# Antibody variants against a DUF4286 family protein

The target is a DUF4286 family protein from Porphyromonas gingivalis.

Target sequence: MVLYNITWVTEAAVEETLIDYLRSTFIPSVVSDGSMHSPALHRIEKGAQEEGVSLALHFFADQSTDIDEYWCGPGAKHIATLIGKFGNRVMGFATTMRRIEL

Starting antibody VH and VL, each numbered sequentially: VH: DVKLVESGGGLVKLGGSLKLSCAASGFNFKLYLQSWVRQTPEKRLELVAVISMSGSTTYYPDTVKGRFTISRDNAQNTLYLQMSSLKSEDTALYYCARASLFHFFSIDYWGQGTTLTVSS VL: DVVMTQTPLSLPVSLGDQASISCRSSQSLLDSDGNNFLHWYLQKPGQSPKLLIYKVSILASGVPDRFSGSGSGTDFTLKISRVEAEDLGVYFCSQSEERPYTFGGGTKLEIK

Predicted structure:
Amino acid sequence: MVLYNITWVTEAAVEETLIDYLRSTFIPSVVSDGSMHSPALHRIEKGAQEEGVSLALHFFADQSTDIDEYWCGPGAKHIATLIGKFGNRVMGFATTMRRIEL
Amino acid sequence: DVKLVESGGGLVKLGGSLKLSCAASGFNFKLYLQSWVRQTPEKRLELVAVISMSGSTTYYPDTVKGRFTISRDNAQNTLYLQMSSLKSEDTALYYCARASLFHFFSIDYWGQGTTLTVSS
Amino acid sequence: DVVMTQTPLSLPVSLGDQASISCRSSQSLLDSDGNNFLHWYLQKPGQSPKLLIYKVSILASGVPDRFSGSGSGTDFTLKISRVEAEDLGVYFCSQSEERPYTFGGGTKLEIK
């Protein structure tokens, strides 16, 4: 079980619009493609001196190779559409994590 | 700071072999696609190899397919290019190049390059 | 392979001029979702290329807003509203829609 996290970084003025888009369009599109499941979205808490907004969007996949194939294929198109809507006011980067059983 | 530092370039005879290395630092290497791009003496840019984040998928243009092999070591943050059956057309400056899904496979960071010269 | 053709090959300018560089692809770069995977790089003298614009019109971090990109399908344009000395060098377009990803031949922006 592998967790794929996309951290979205944006300005405070853009946050609500980005969350609405993630909820209504991006997340449903990714889940309906069938390779990613169990989405979760969190705001990353920041210190008083930190600016901007960071959102953590999580998906699970069964294997790392599923992540490569999906995000280099159909997933890339969904990211391209999101970035096309928000321009350089939204940046993204990804982190892959392996689940450790407790 | 993001750094990509190529090494292993040099002078090689026709039909020879050479392995290039690229040391990556300042970012989470395993989360990026990596590639090799060469700049010919005529200043043309040519992609010569791409490798996926986990290393599971590679691709090459026909000009180098079967002669070049890209690989990566995510534990050592290192990218490699094994070249064989070298031709005079392979003479170029070879860049280690980071590609980002979030820049739609454009190259968002280039190393300084290492020079390969193929002589008769 | 998708052939990327840039015009002009050389563009002499005076500082402060507007500049325009054309890039044409041998086939449409427009995907089924309406995206064009077309990018621009600047190689300043003695330096490695650097990403300038990605996905037609999105400025890379730190790129001043005097740069703009436009176009769709097969025809794309990079514009500089007011050329500064730091803008001199060779501009390359590239596509990442179809493998192998390919580059234009370059356009040299230089002082008259």

All structures and effects here come from computational prediction, with nothing measured in a laboratory.

1. What follows from isoleucine in place of VH Leu101 (CDR-H3) and leucine in place of VL Ile58 (CDR-L2)? The variant is a far better predicted binder and becomes the baseline. VH Ile101 keeps target Trp71 and Ile79 and trades Ala76 for Cys72, while VL Leu58 loosens against target Gly87 and Asn88. The VH Met53 backbone gains a hydrogen bond to target Asp68. Isoleucine's branching may fit better, but neither replacement is tested alone.

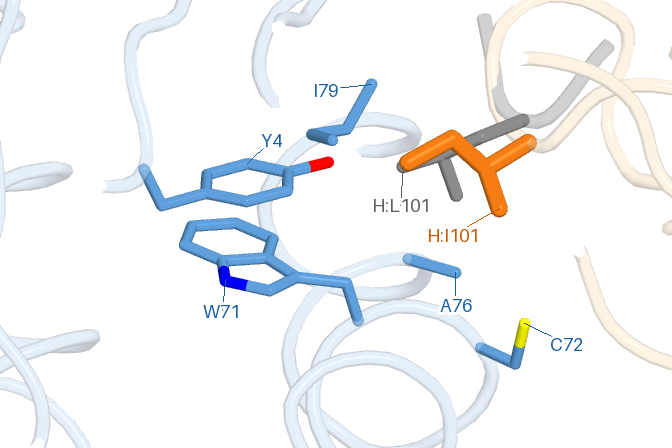
Isoleucine (orange) replaces VH Leu101 (gray) near target Trp71, Cys72 and Ile79 (blue). Here and below, any dashes link polar atoms that lie close in one sampled model; some don't hold up in repeat predictions, and the text doesn't count them.

2. What about lysine in place of VH Ser52 (CDR-H2) and tryptophan in place of VH Phe104 (CDR-H3)? The predicted effect is strongly negative. Lysine forms a salt bridge with target Glu69 but loses serine's hydrogen bond to Asp68. Tryptophan leaves target Ile79 and Ile83 for Ala76 and Lys77, and its bulk may explain why VL Asp31 loses its salt bridge to that lysine.

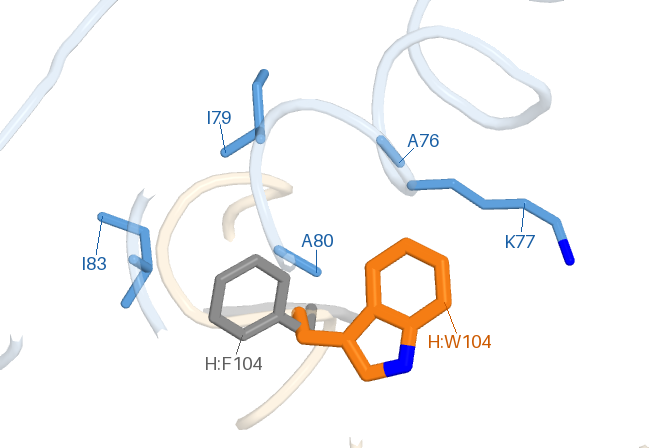
Tryptophan replaces VH Phe104 near target Lys77, Ile79 and Ile83.

3. How does leucine in place of both VH Ile101 and VH Phe104 fare, with arginine in place of VL Leu59 (CDR-L2)? The combination is predicted to be neutral, so the baseline stays. VH Leu101 regains target Ala76 instead of Cys72, VH Leu104 retains only target Ala80, and the arginine's backbone hydrogen-bonds to target Asn88. Gains and losses may cancel.

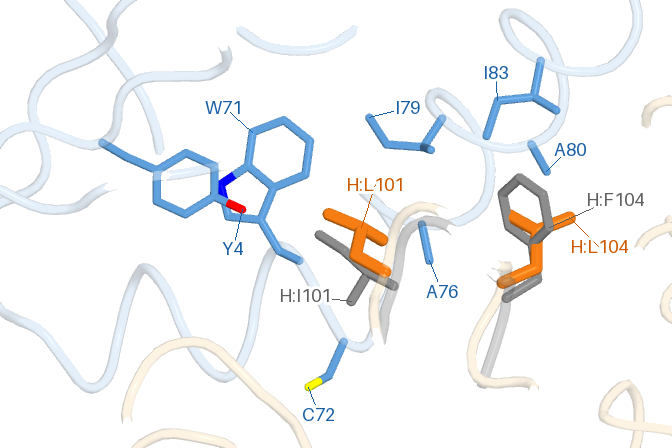
Leucines replace VH Ile101 and Phe104 near target Trp71, Ala76 and Ala80.

4. What if arginine in place of VL Leu59 accompanies leucine in place of VL Glu97 (CDR-L3)? This is a poorer predicted binder. The bond to target Asn88 reappears, but target Lys77 loses its salt bridges with both VL Glu97 and VL Asp31. Since the arginine also occurs in a neutral variant, removing the acid is the likelier cause.

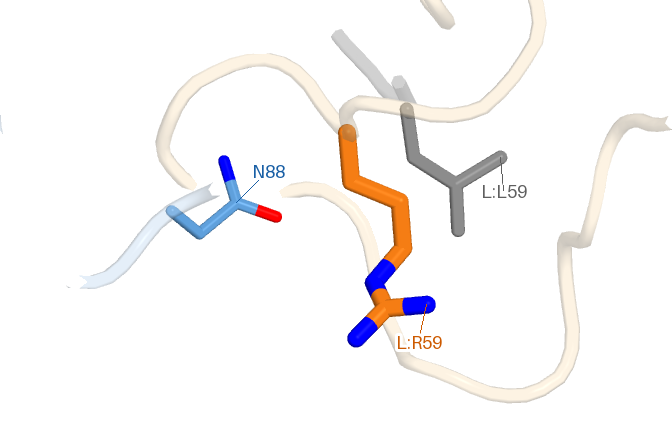
Arginine replaces VL Leu59 near target Asn88.

5. What does asparagine in place of VH Leu31 (CDR-H1) do? It is predicted to be beneficial and joins the baseline. Leucine only grazes target Ala94 and Thr95, whereas asparagine rests against Thr95, and VH Ser56 now reaches target Thr65. A polar side chain may better suit this stretch of target strand.

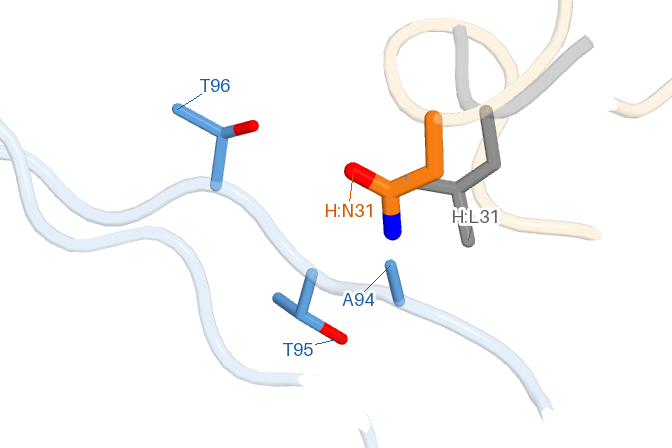
Asparagine replaces VH Leu31 near target Ala94, Thr95 and Thr96.

6. How does lysine in place of VH Thr57 (CDR-H2) fare? The predicted effect is neutral, and threonine stays. A glancing contact with target Glu69 becomes a salt bridge, whose attraction may merely repay the cost of shedding water from both charges.

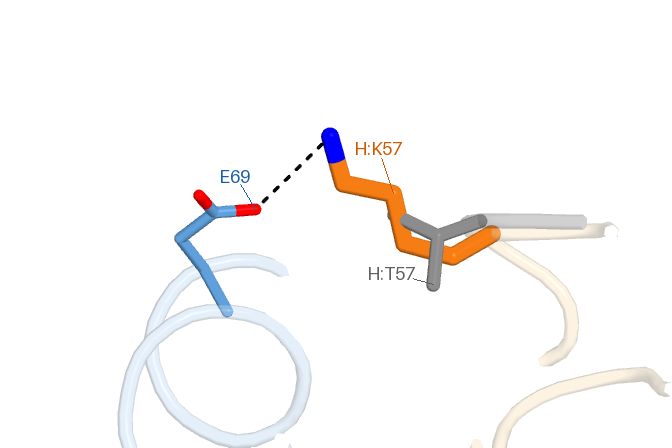
Lysine replaces VH Thr57 near target Glu69.

7. What follows from leucine in place of VH Phe102 and tryptophan in place of VH Phe104, both in CDR-H3? The pair is predicted to be strongly deleterious. Leucine keeps target Ile79 and Gly92 through Ala94 but loses Ile6 and Trp8, suggesting that the ring is needed to fill this hydrophobic site. Tryptophan holds only target Ala80 and may share the blame.

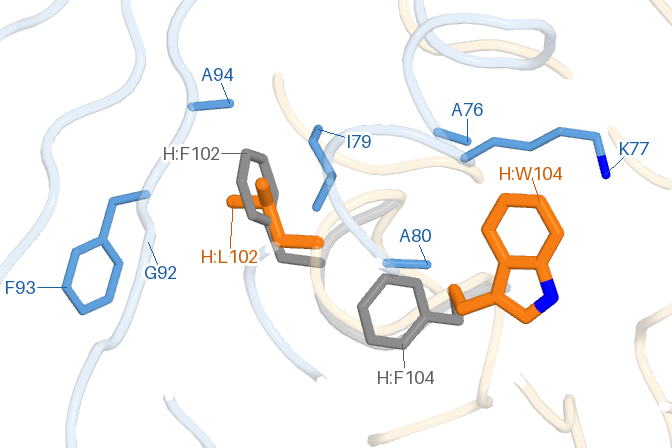
Leucine and tryptophan replace VH Phe102 and Phe104 near target Ile79, Ala80 and Phe93.

8. What about phenylalanine in place of VH Leu33 (CDR-H1), alanine in place of VH Ser52 and proline in place of VH Met53 (CDR-H2)? The result is a far poorer predicted binder. Phenylalanine still meets target Cys72, but alanine has no hydroxyl to offer Asp68, and proline gives up most of methionine's packing against both. Either loss could matter.

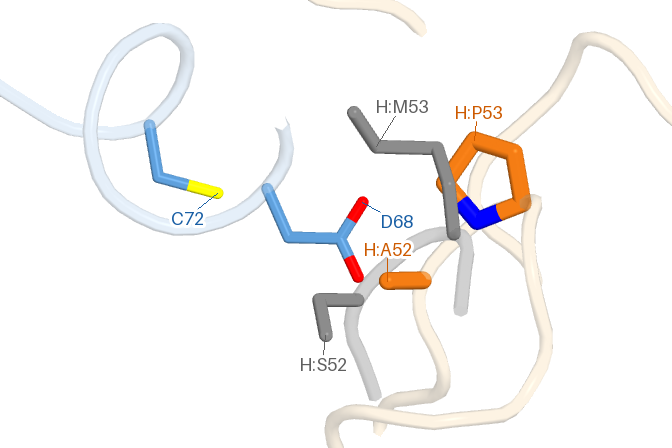
Alanine and proline replace VH Ser52 and Met53 near target Asp68 and Cys72.

9. What happens with lysine in place of VH Phe104 and valine in place of VL Asp31 (CDR-L1)? The predicted effect is strongly negative. The complex cannot be modelled reliably, so the new contacts are unknown. Putting a charge beside nonpolar target Ile79, Ala80 and Ile83 plausibly hurts, as might removing an acidic partner of Lys77.

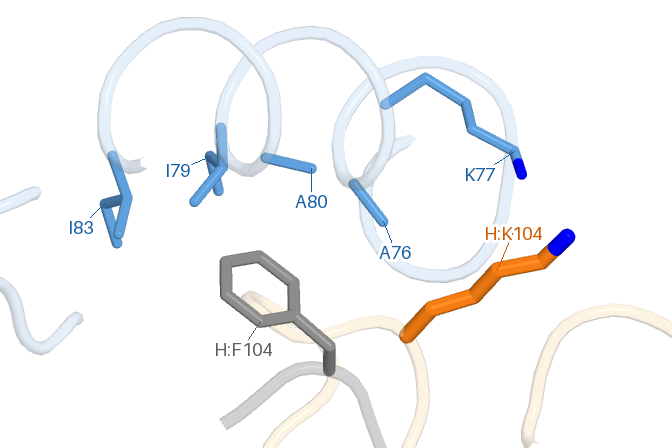
Lysine replaces VH Phe104, overlaid on the baseline pose near target Ile79, Ala80 and Ile83.

10. How do leucine in place of VH Asn31 and threonine in place of VH Ile101 fare? Together they make a far poorer predicted binder. Leucine still touches target Thr95, though it reverses an earlier gain. Threonine keeps target Ala76 but exchanges packing against Trp71 for a hydrogen bond to its backbone, perhaps a poor substitute for hydrophobic contact.

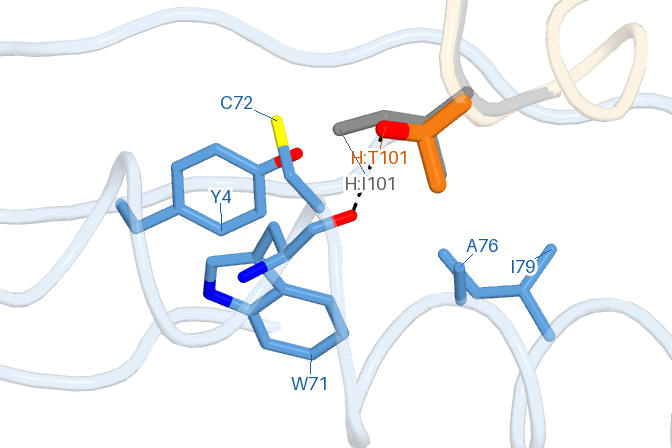
Threonine replaces VH Ile101 near target Trp71 and Ala76.

11. What comes of arginine in place of VH Phe105 (CDR-H3), lysine in place of VL Asp31 and phenylalanine in place of VL Leu58? The set is predicted to be strongly deleterious. Arginine hydrogen-bonds to the target Cys72 backbone but forfeits the ring's packing against Cys72 and Ala76. The charge reversal breaks the salt bridge to target Lys77 and may repel it. VL Phe58 simply preserves contact with target Gly87.

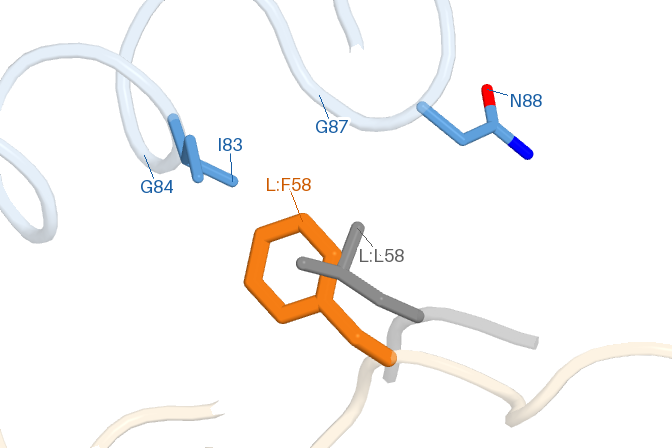
Phenylalanine replaces VL Leu58 near target Ile83 and Gly87.

12. What about methionine in place of VH Leu33 and aspartate in place of VL Leu58? The predicted effect is strongly negative. Methionine maintains contact with target Cys72, but aspartate leaves Gly87, and VL Lys55 loses target Ala80. A short, charged side chain probably suits this target loop poorly.

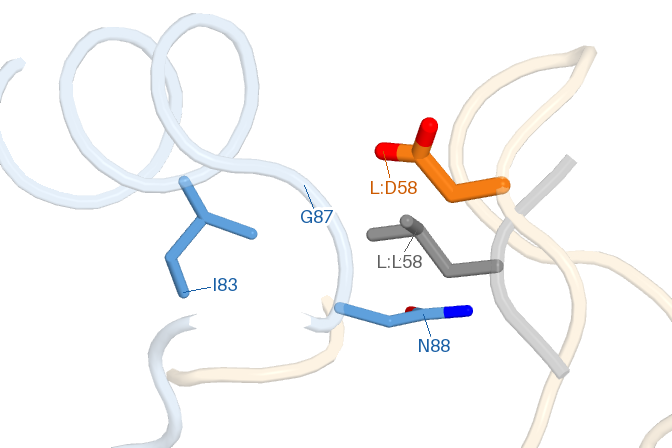
Aspartate replaces VL Leu58 near target Ile83, Gly87 and Asn88.

13. What happens with lysine in place of VH Ser54 (CDR-H2) and phenylalanine in place of VH Ile101? A far poorer predicted binder results. Lysine keeps the backbone hydrogen bond to target Asp68 but loses the one from serine's hydroxyl. Phenylalanine stays on target Trp71 and shifts from Ala76 to Ile79. The missing hydroxyl, the added bulk or both may be responsible.

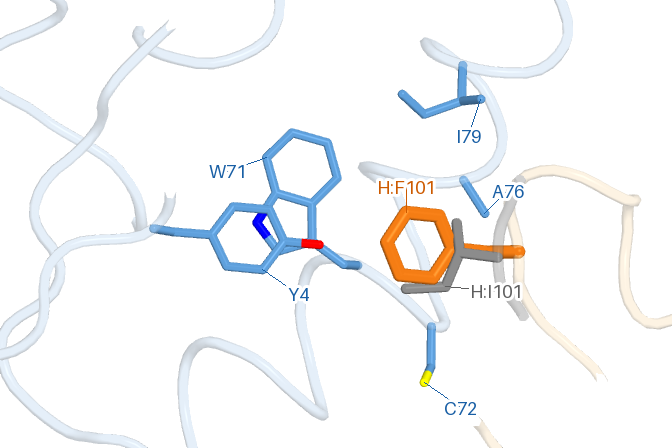
Phenylalanine replaces VH Ile101 near target Trp71, Ala76 and Ile79.

14. How do lysine in place of VH Leu33, isoleucine in place of VH Thr57 and tryptophan in place of VL Glu97 fare? Jointly they are predicted to be strongly deleterious. Isoleucine settles against target Asp68 and Glu69, but lysine hardly reaches Cys72, and tryptophan cannot keep the salt bridge to Lys77. Those losses seem to outweigh the added packing.

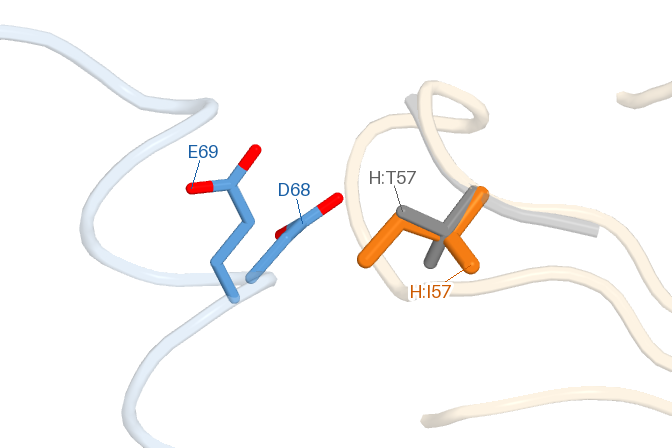
Isoleucine replaces VH Thr57 near target Asp68 and Glu69.

15. What follows from proline in place of VH Met53 and arginine in place of VL Leu59? The predicted effect is negative. The arginine's backbone again bonds to target Asn88, while proline only skims Asp68 and Cys72. Its short, rigid ring probably cannot cover the helix as methionine does.

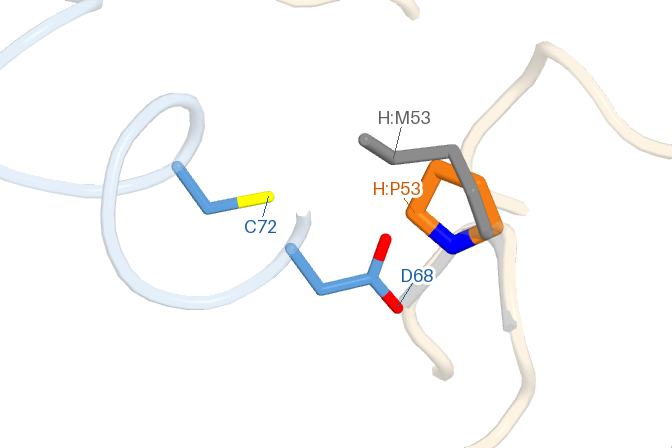
Proline replaces VH Met53 near target Asp68 and Cys72.

16. What comes of serine in place of VH Gly55 (CDR-H2), leucine in place of VH Phe104 and glutamate in place of VL Asp33 (CDR-L1)? The variant is a better predicted binder, and all three enter the baseline. Serine, like glycine, only brushes target Asp68, and leucine keeps Ala80 while losing Ile79 and Ile83. Where aspartate made little contact, glutamate lies against target Lys77 and hydrogen-bonds to His78 and Thr81. Its extra reach may explain the gain, though it is not tested alone.

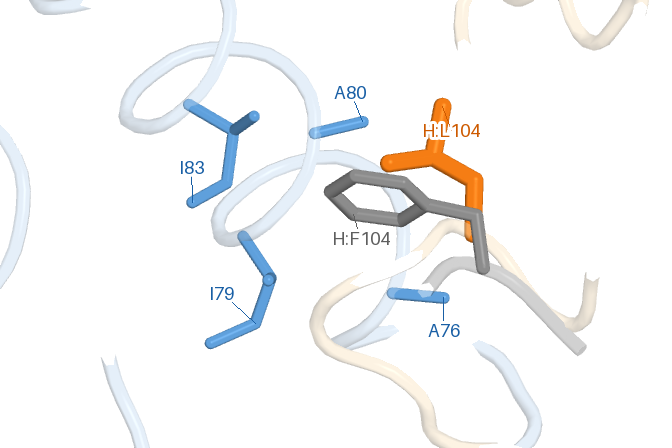
Leucine replaces VH Phe104 near target Ile79, Ala80 and Ile83.

17. What about phenylalanine in place of VH Leu33, proline in place of VH Met53 and asparagine in place of VL Glu33? This combination is predicted to be deleterious. Phenylalanine keeps target Cys72, but proline again sheds methionine's contacts, and the shorter asparagine loses the hydrogen bonds to target His78 and Thr81. Both losses plausibly contribute.

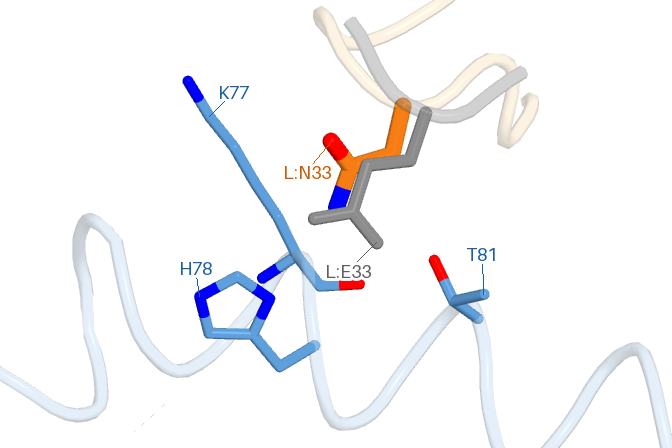
Asparagine replaces VL Glu33 near target Lys77, His78 and Thr81.

The best design is variant 16, a far better predicted binder than the start, with a confidently modelled interface. It carries VH Asn31, Ser55, Ile101 and Leu104, and VL Glu33 and Leu58.

Final VH and VL: VH: DVKLVESGGGLVKLGGSLKLSCAASGFNFKNYLQSWVRQTPEKRLELVAVISMSSSTTYYPDTVKGRFTISRDNAQNTLYLQMSSLKSEDTALYYCARASIFHLFSIDYWGQGTTLTVSS VL: DVVMTQTPLSLPVSLGDQASISCRSSQSLLDSEGNNFLHWYLQKPGQSPKLLIYKVSLLASGVPDRFSGSGSGTDFTLKISRVEAEDLGVYFCSQSEERPYTFGGGTKLEIK

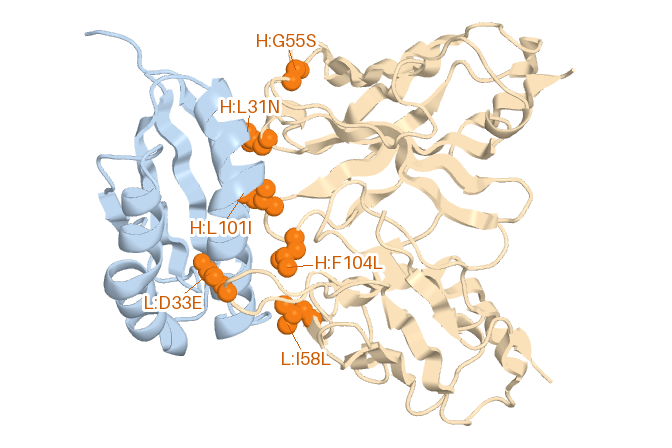
The final complex shows the target in pale blue, the antibody in pale orange and the replaced side chains as orange spheres.

Against this target, the predictions favor a hydrophobic CDR-H3: an aromatic ring at VH 102 reaching target Ile6 and Trp8, a branched aliphatic side chain at VH 101 against target Trp71, leucine or phenylalanine at VH 104 over target Ala80, and phenylalanine at VH 105 against target Cys72 and Ala76. VH Leu33 and Met53 also cover target Cys72, while VL Leu58 meets target Ile83 and Gly87.

Around this core they favor polar partners: serines at VH 52, 54 and 56 for target Asp68, asparagine at VH 31 for the target Ala94 backbone, acids at VL 31 and 97 near target Lys77, and glutamate at VL 33 for target His78 and Thr81.

They disfavor charges at the hydrophobic positions, tryptophan at VH 104, proline at VH 53, and removing partners of target Asp68 or Lys77, although these cautions are inferred from variants with several replacements.